Biochemist: The target is a TetR-like C-terminal domain-containing protein from Bacillales: MLSSKGAPTFRTSFLTFVIEELEADVVTTTGLNEGLSHEIVLRFFGAAIVEIVEAWITGGLTEPAEVVARQMGSLLDRNL

The starting nanobody, numbered sequentially, is: QVQLVESGGGLVQAGGSLRLSCAASGSTVSSLNVGWYRQAPGKQRDFLAVIKASGSTEYADSVKGRFTISRDNAKNTAYLQMNSLKVEDTAVYYCAAASMFRNNPRYWGQGTQVTVSS

Predicted complex (target, then binder):
Amino acid sequence: MLSSKGAPTFRTSFLTFVIEELEADVVTTTGLNEGLSHEIVLRFFGAAIVEIVEAWITGGLTEPAEVVARQMGSLLDRNL
Amino acid sequence: QVQLVESGGGLVQAGGSLRLSCAASGSTVSSLNVGWYRQAPGKQRDFLAVIKASGSTEYADSVKGRFTISRDNAKNTAYLQMNSLKVEDTAVYYCAAASMFRNNPRYWGQGTQVTVSS
Repeated sequence: MLSSKGAPTFRTSFLTFVIEELEADVVTTTGLNEGLSHEIVLRFFGAAIVEIVEAWITGGLTEPAEVVARQMGSLLDRNL
Repeated sequence: QVQLVESGGGLVQAGGSLRLSCAASGSTVSSLNVGWYRQAPGKQRDFLAVIKASGSTEYADSVKGRFTISRDNAKNTAYLQMNSLKVEDTAVYYCAAASMFRNNPRYWGQGTQVTVSS
């Protein structure tokens, strides 16, 4: 039986998922993030997405899910 | 990086049908929001349809009921089925995509010409 020790936490697994979904969309050779580390940009925006989603789930953000998703999408559009 | 290649454009008579394809590489189509846009000469690029990573779809009012967006994950391809075509549908059609988290597309195909004759 495989031990659960060393397995990623749920948050770590979710962050990995978010980073993988952003991978195709991050550009550091041109544009707003030119010259930055691809991994740093991915982790920066990935962690921000995870934090916003967690805040909404736990009641720290009270806006409807559609509003949160749209504003998060706008932040990504403006900065990534 | 994500690359998108459109195909299936051409000349068609009014009232006819045409299916456009958008082959994706560099990411899986099921992980993307994939949309179709068109641009007629001298006009701005117009939104037509999007299929989100979730599978949900949205359409511009001007094409609702005539156009259907879909995808085939096994072929990594999105499609735009265009029925009841009108002369005013003549344009260059573009496939566009972004990650599931964005509101707006970041990757664009080169476009495919659709010409509807009367």

Structural biologist: Every structure and binding effect here is computed, not measured.

Biochemist: The binder's Phe101, in CDR3, nestles among the target's Val18, Glu21, Leu22, Ile49 and Leu76. True or false: F101V would outperform the starting design.

Structural biologist: False, it is predicted to underperform badly. No reliable pose emerges. Valine is probably too short to fill this largely hydrophobic pocket between helices.

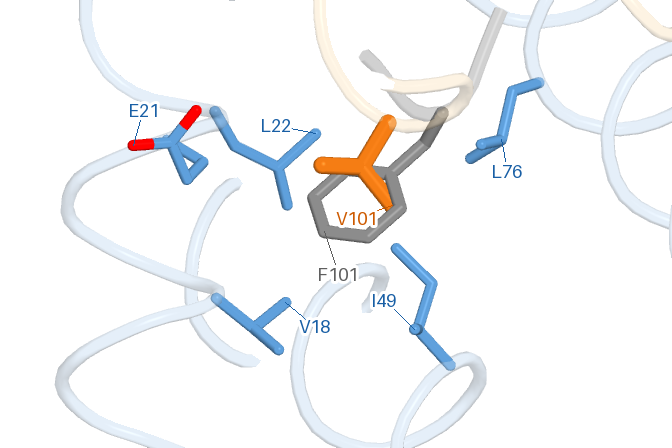
F101V beside target Val18, Glu21, Leu22, Ile49 and Leu76, with the old side chain gray, the new one orange and target residues blue. Only one of the repeated predictions is pictured each time, with dashes for its possible hydrogen bonds; only those that persist from model to model count as bonds in the text.

Biochemist: Tyr107, in CDR3, touches target Ala24 and hydrogen-bonds to the backbone of Ala24 and Asp25. Evaluate Y107I: better, worse or equivalent?

Structural biologist: A better predicted binder, and now the working design. Ile107 rests against Asp25 without those bonds, while binder Phe101 and Arg102 stop packing against Leu76. The contacts don't explain the gain.

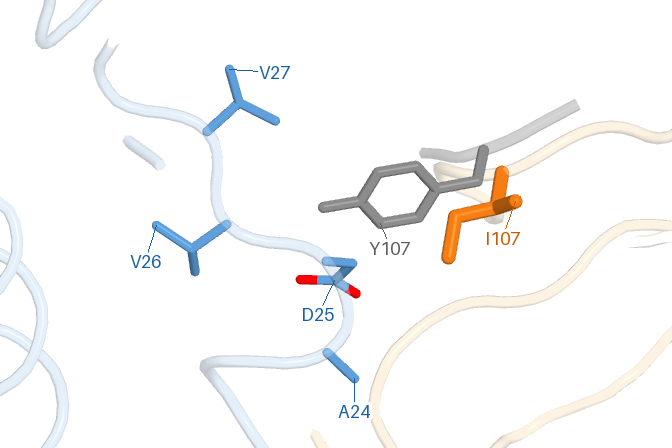
Y107I with target Ala24, Asp25, Val26 and Val27.

Biochemist: Asn104, in CDR3, bonds to target Asp77 through both backbone and side chain. Is N104T likely to hurt?

Structural biologist: Yes, it likely does. Threonine keeps both bonds and adds packing against Asp77, so the cause is unclear. Its branched side chain may suit the loop's shape less well.

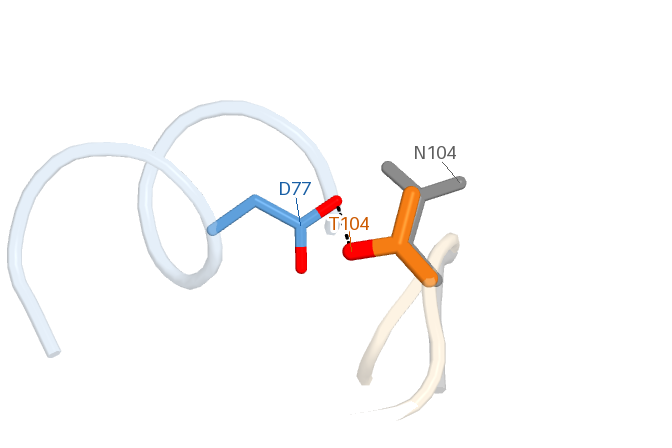
N104T with target Asp77.

Biochemist: Lys52, in CDR2, has no stable target contact; CDR3's Met100 lies against target Glu21, and Ile107 against Asp25. True or false: K52Y, M100P and I107Y together would beat the working design.

Structural biologist: False, the prediction is far worse. Tyr52 makes no lasting contact, Pro100 only grazes Glu21, and Tyr107 bonds to Ala24's backbone. Binder Ser99 loses its backbone bond to Asp25. Proline may distort CDR3, but it isn't tested alone.

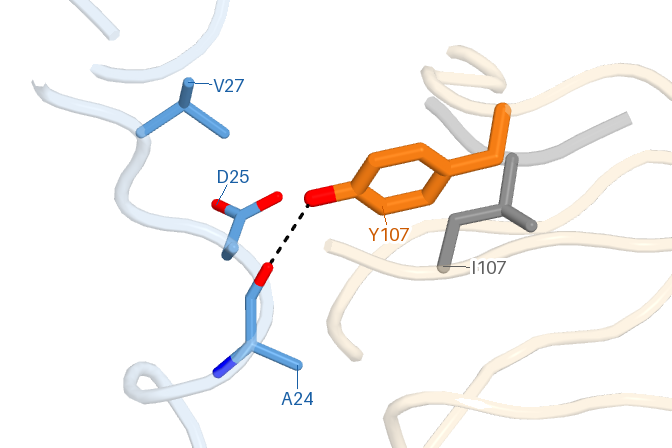
I107Y with target Ala24, Asp25 and Val27.

Biochemist: Asn103, in CDR3, lies against target Arg70 and Gly73, bonding to Arg70's backbone, Ser74 and, through its own backbone, Asp77. How does N103S compare?

Structural biologist: A far worse predicted binder. Serine merely brushes those four residues. Asparagine's amide both donates and accepts hydrogen bonds, and probably has just the reach this helix requires.

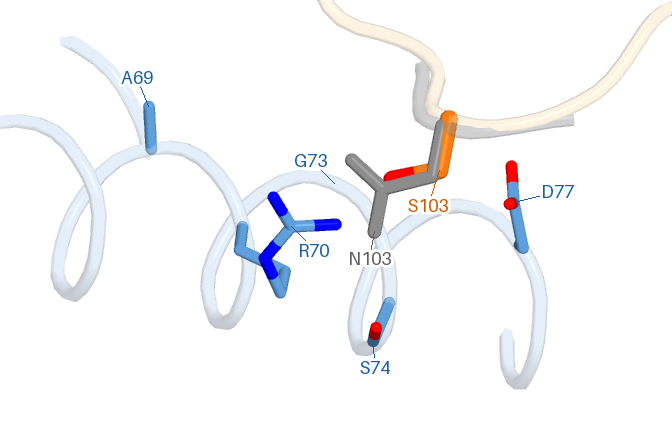
N103S with target Ala69, Arg70, Gly73, Ser74 and Asp77.

Biochemist: Phe101 occupies its pocket, Asn103 holds that helix, and CDR3's Arg106 touches target Asp25 and bonds to Leu80's backbone. Would F101H, N103G and R106I together hurt?

Structural biologist: Yes, severely: the prediction settles on no convincing pose. A more polar ring, a missing amide and a lost charge could each contribute.

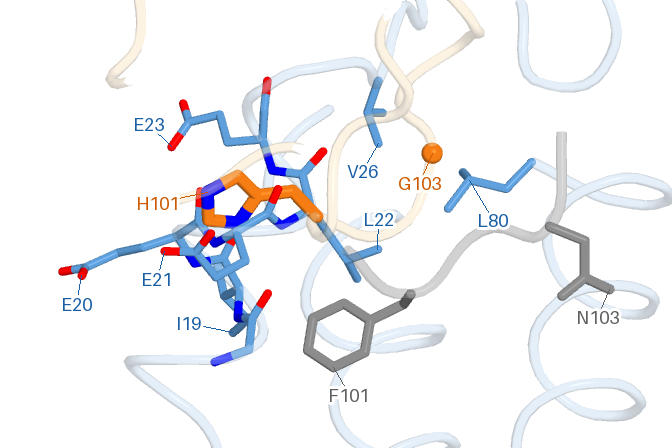
N103G and F101H laid onto the working design's pose, with target residues including Val18, Glu21 and Leu22.

Biochemist: In CDR3, Ser99's backbone bonds to target Asp25. Arg102 forms salt bridges with Asp25 and Asp77 and bonds to the backbone of Leu76 and Leu80, while Asn103 has its helix bonds. True or false: S99D, R102A and N103I would improve binding.

Structural biologist: False, predicted binding is far worse, with no dependable pose. Adding an acid and removing a positive charge near two target aspartates looks unfavorable, though losing Asn103 might be enough.

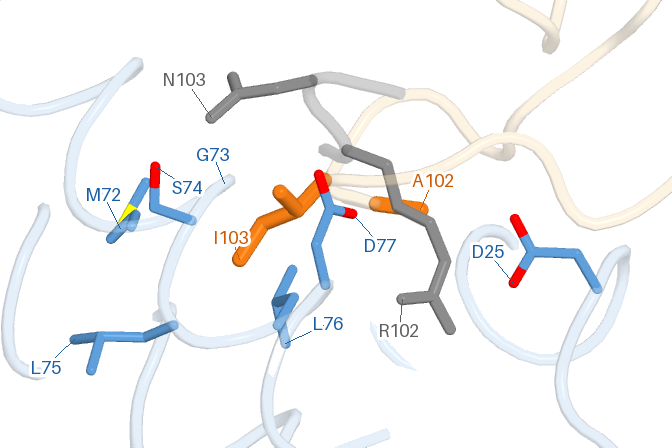
R102A and N103I laid onto the working design's pose, with target residues including Asp25, Ser74 and Asp77.

Biochemist: Evaluate R106L alone, replacing the arginine that touches target Asp25 and bonds to Leu80's backbone.

Structural biologist: Far worse in the prediction. Leucine touches Asp25 and Thr29, but the bond is gone and binder Ile107 loses contact with Asp25. This acidic spot seems to prefer a positively charged hydrogen-bond donor.

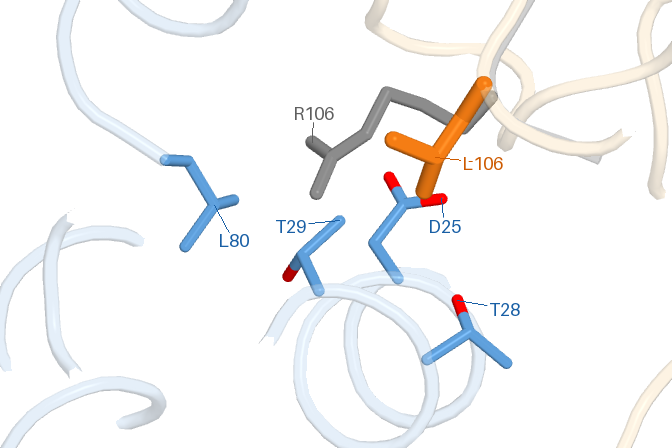
R106L with target Asp25, Thr28, Thr29 and Leu80.

Biochemist: CDR1's Ser27 and Ser31 skim target Ala24 and Glu21, respectively, and Arg106 meets Asp25 and Leu80. Are S27D, S31G and R106Y likely to hurt?

Structural biologist: Yes, a large loss is predicted. Asp27 and Tyr106 make no lasting contact, and Gly31 still skims Glu21. A new salt bridge from binder Glu58 to target Arg70 doesn't compensate. Losing Arg106 is a plausible cause, given the leucine result.

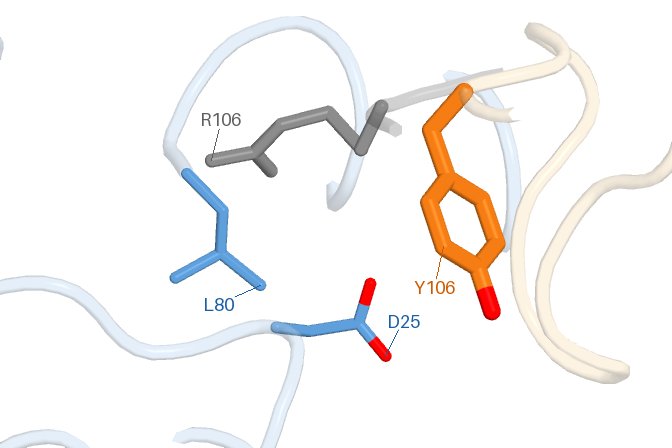
R106Y with target Asp25 and Leu80.

Biochemist: True or false: S27G alone, removing the serine that skims target Ala24, would outperform the working design.

Structural biologist: False, the two are predicted to roughly tie, so Ser27 stays. Glycine makes no stable contact, suggesting that the serine's light touch contributes little.

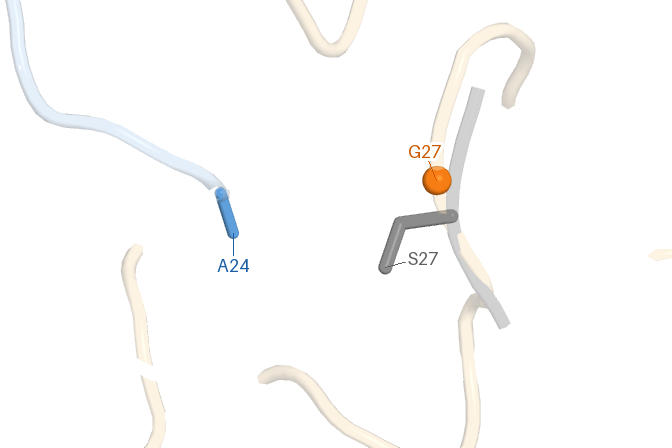
S27G with target Ala24.

Biochemist: Ser31 skims target Glu21, Phe101 fills its pocket, and Asn103 bonds to Arg70, Ser74 and Asp77. Evaluate S31G, F101L and N103S together.

Structural biologist: A far worse predicted binder, without a trustworthy pose. N103S is already costly alone, so this says little about the other two.

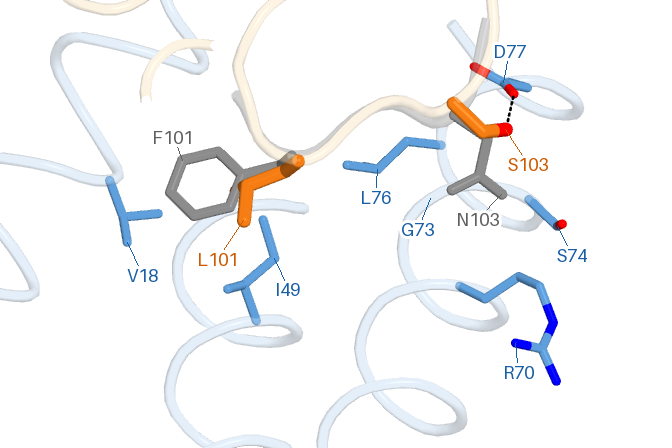
F101L and N103S with target Val18, Ile49, Arg70, Gly73, Ser74, Leu76 and Asp77.

Biochemist: Would N103K hurt, replacing the amide that bonds to target Arg70 and Ser74?

Structural biologist: Yes, greatly, and the model cannot place the binder with confidence. Lysine's long side chain cannot accept hydrogen bonds and would bring positive charge near Arg70. With serine also faring poorly, this site appears to need a precise fit.

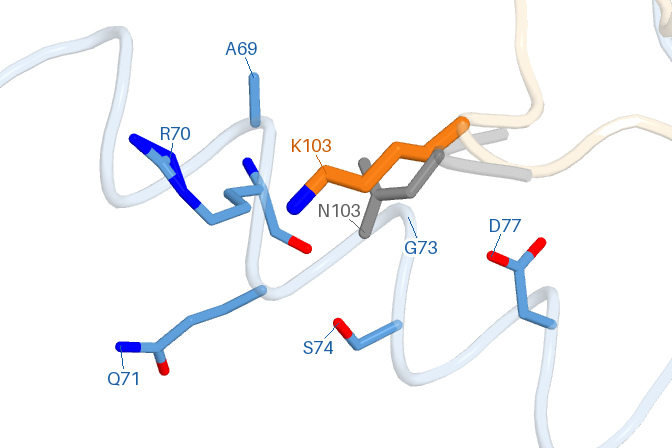
N103K laid onto the working design's pose, with target residues including Arg70, Gly73, Ser74 and Asp77.

Biochemist: Ser27 skims target Ala24, CDR3's Ala98 grazes Asp25, and Arg106 meets Asp25 and Leu80. True or false: S27R, A98M and R106F would bind better.

Structural biologist: False, they are predicted to do far worse, leaving the pose uncertain. Phenylalanine cannot replace arginine's hydrogen bond and methionine may crowd the loop, but the effects can't be separated.

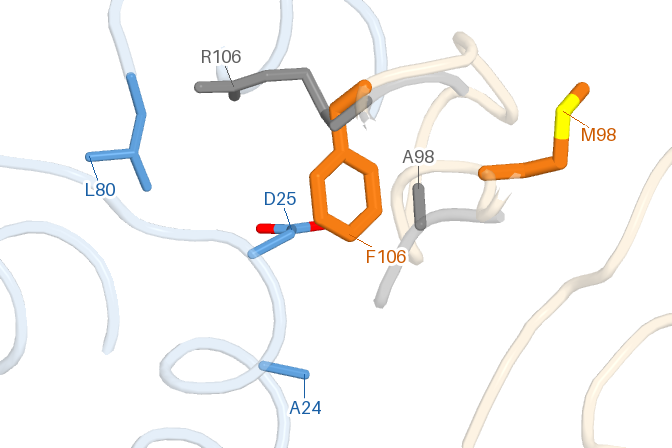
R106F and A98M laid onto the working design's pose, with target Ala24, Asp25 and Leu80.

Biochemist: Ile107 rests against target Asp25. Is I107L better, worse or equivalent?

Structural biologist: About equivalent in the prediction, so isoleucine stays. Leucine makes the same contact, suggesting that branching matters little here.

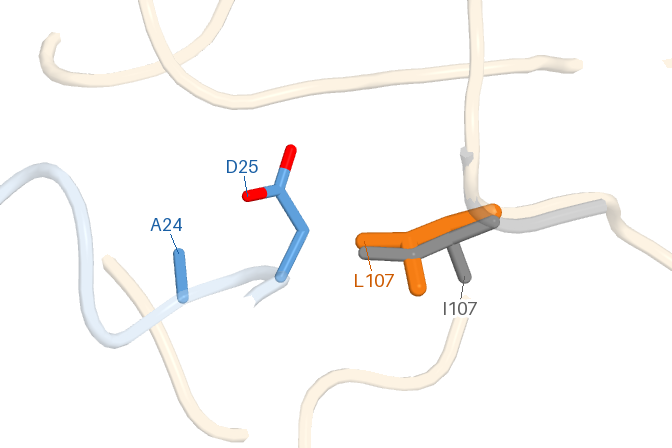
I107L with target Ala24 and Asp25.

Biochemist: Ser54, in CDR2, has no stable target contact, Ala98 grazes Asp25, and Ile107 rests against it. Are S54P, A98G and I107Y likely to hurt?

Structural biologist: No, they should help, and this becomes the working design. Pro54 makes no lasting contact and Gly98 still grazes Asp25. Tyr107 bonds to Ala24's backbone and touches Ala24 and Val27. Binder Phe101 regains Leu76, Arg106 shifts its bond to Asp25's backbone, and Arg102 loses its bond to Leu80. Proline may stiffen CDR2, or glycine may let CDR3 settle, but neither is tested alone.

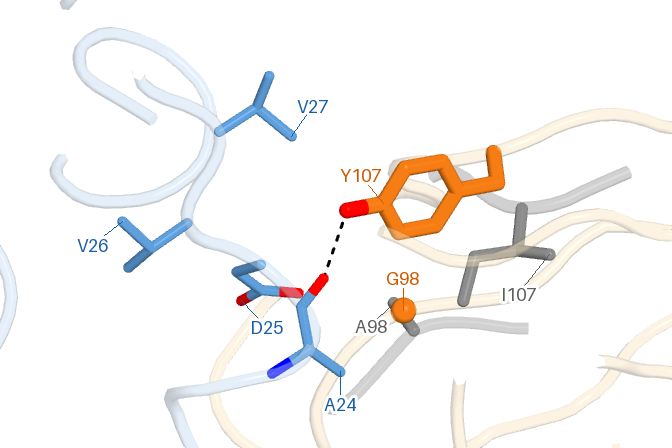
I107Y and A98G with target Ala24, Asp25, Val26 and Val27.

Biochemist: Phe101 again touches target Val18, Glu21, Leu22, Ile49 and Leu76. True or false: F101L would outperform this working design.

Structural biologist: False, it is predicted to fall far behind, with no reliable pose. As with valine, hydrophobicity alone seems insufficient; the pocket probably needs the large, flat ring.

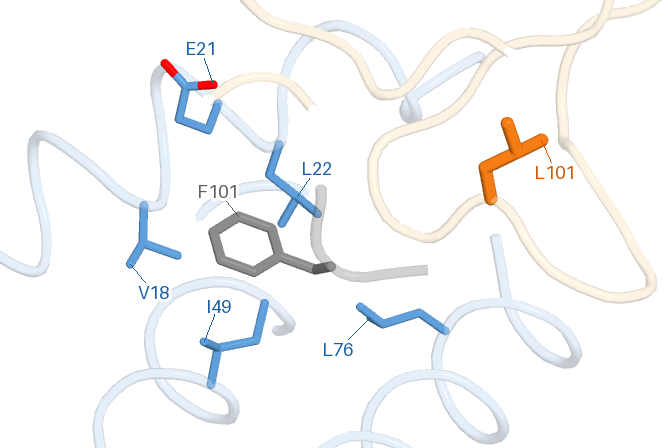
F101L laid onto the working design's pose, with target Val18, Glu21, Leu22, Ile49 and Leu76.

Biochemist: Asn103 keeps its helix bonds, Arg106 bonds to target Asp25's backbone and touches Leu80, and Tyr107 meets Ala24 and Val27. Evaluate N103D, R106K and Y107W together.

Structural biologist: Far worse predicted binding, and no convincing pose. The swaps look conservative, but aspartate lacks asparagine's side-chain donor and could repel target Asp77. The other two may also contribute.

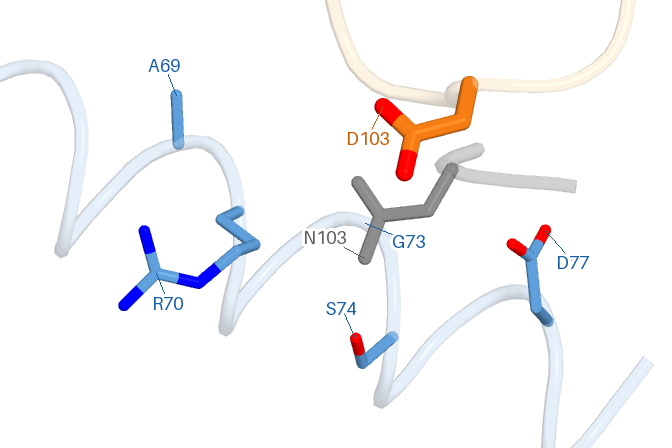
N103D with target Ala69, Arg70, Gly73, Ser74 and Asp77.

Biochemist: Arg102 lies against target Asp25 and Leu76, bonds to Leu76's backbone and forms a salt bridge with Asp77. Would R102I hurt?

Structural biologist: Yes, the predicted loss is large and the pose uncertain. Isoleucine offers neither charge nor side-chain hydrogen bonds, which probably matters between two aspartates.

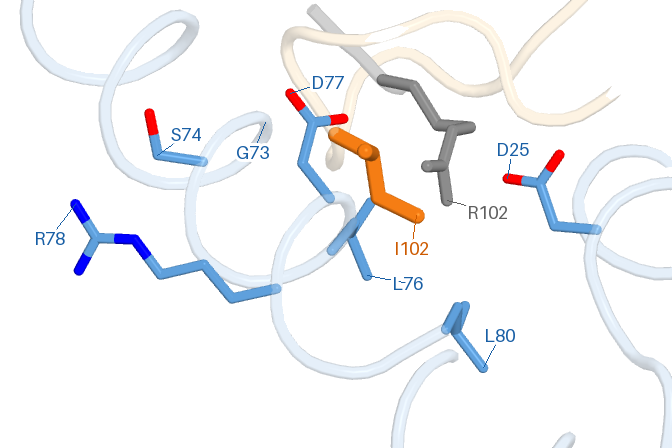
R102I laid onto the working design's pose, with target residues including Asp25, Leu76, Asp77 and Leu80.

Biochemist: Which design is best overall?

Structural biologist: The one carrying S54P and A98G, with Tyr107 restored: QVQLVESGGGLVQAGGSLRLSCAASGSTVSSLNVGWYRQAPGKQRDFLAVIKAPGSTEYADSVKGRFTISRDNAKNTAYLQMNSLKVEDTAVYYCAAGSMFRNNPRYWGQGTQVTVSS

It has a confidently modelled interface and is predicted to bind far better than the start.

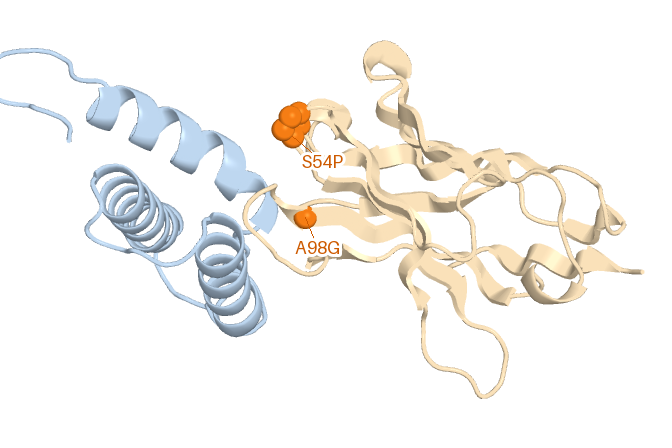
The final complex, with the target pale blue, the binder pale orange and side chains that differ from the start as orange spheres.

Biochemist: What does this target want from a binder?

Structural biologist: The predictions favor an interface carried by CDR3. They favor Phe101's ring in the pocket around target Val18, Leu22, Ile49 and Leu76, and Asn103's amide against Arg70 and Ser74. Binder Arg102 and Arg106 supply positive charge and hydrogen bonds around target Asp25 and Asp77, supported by Ser99 and Asn104. Position 107 accepts tyrosine, isoleucine or leucine, and Pro54 with Gly98 is favored as a pair. Avoid smaller aliphatic residues at 101, shorter or longer replacements at 103, threonine at 104 and hydrophobic substitutes for either arginine.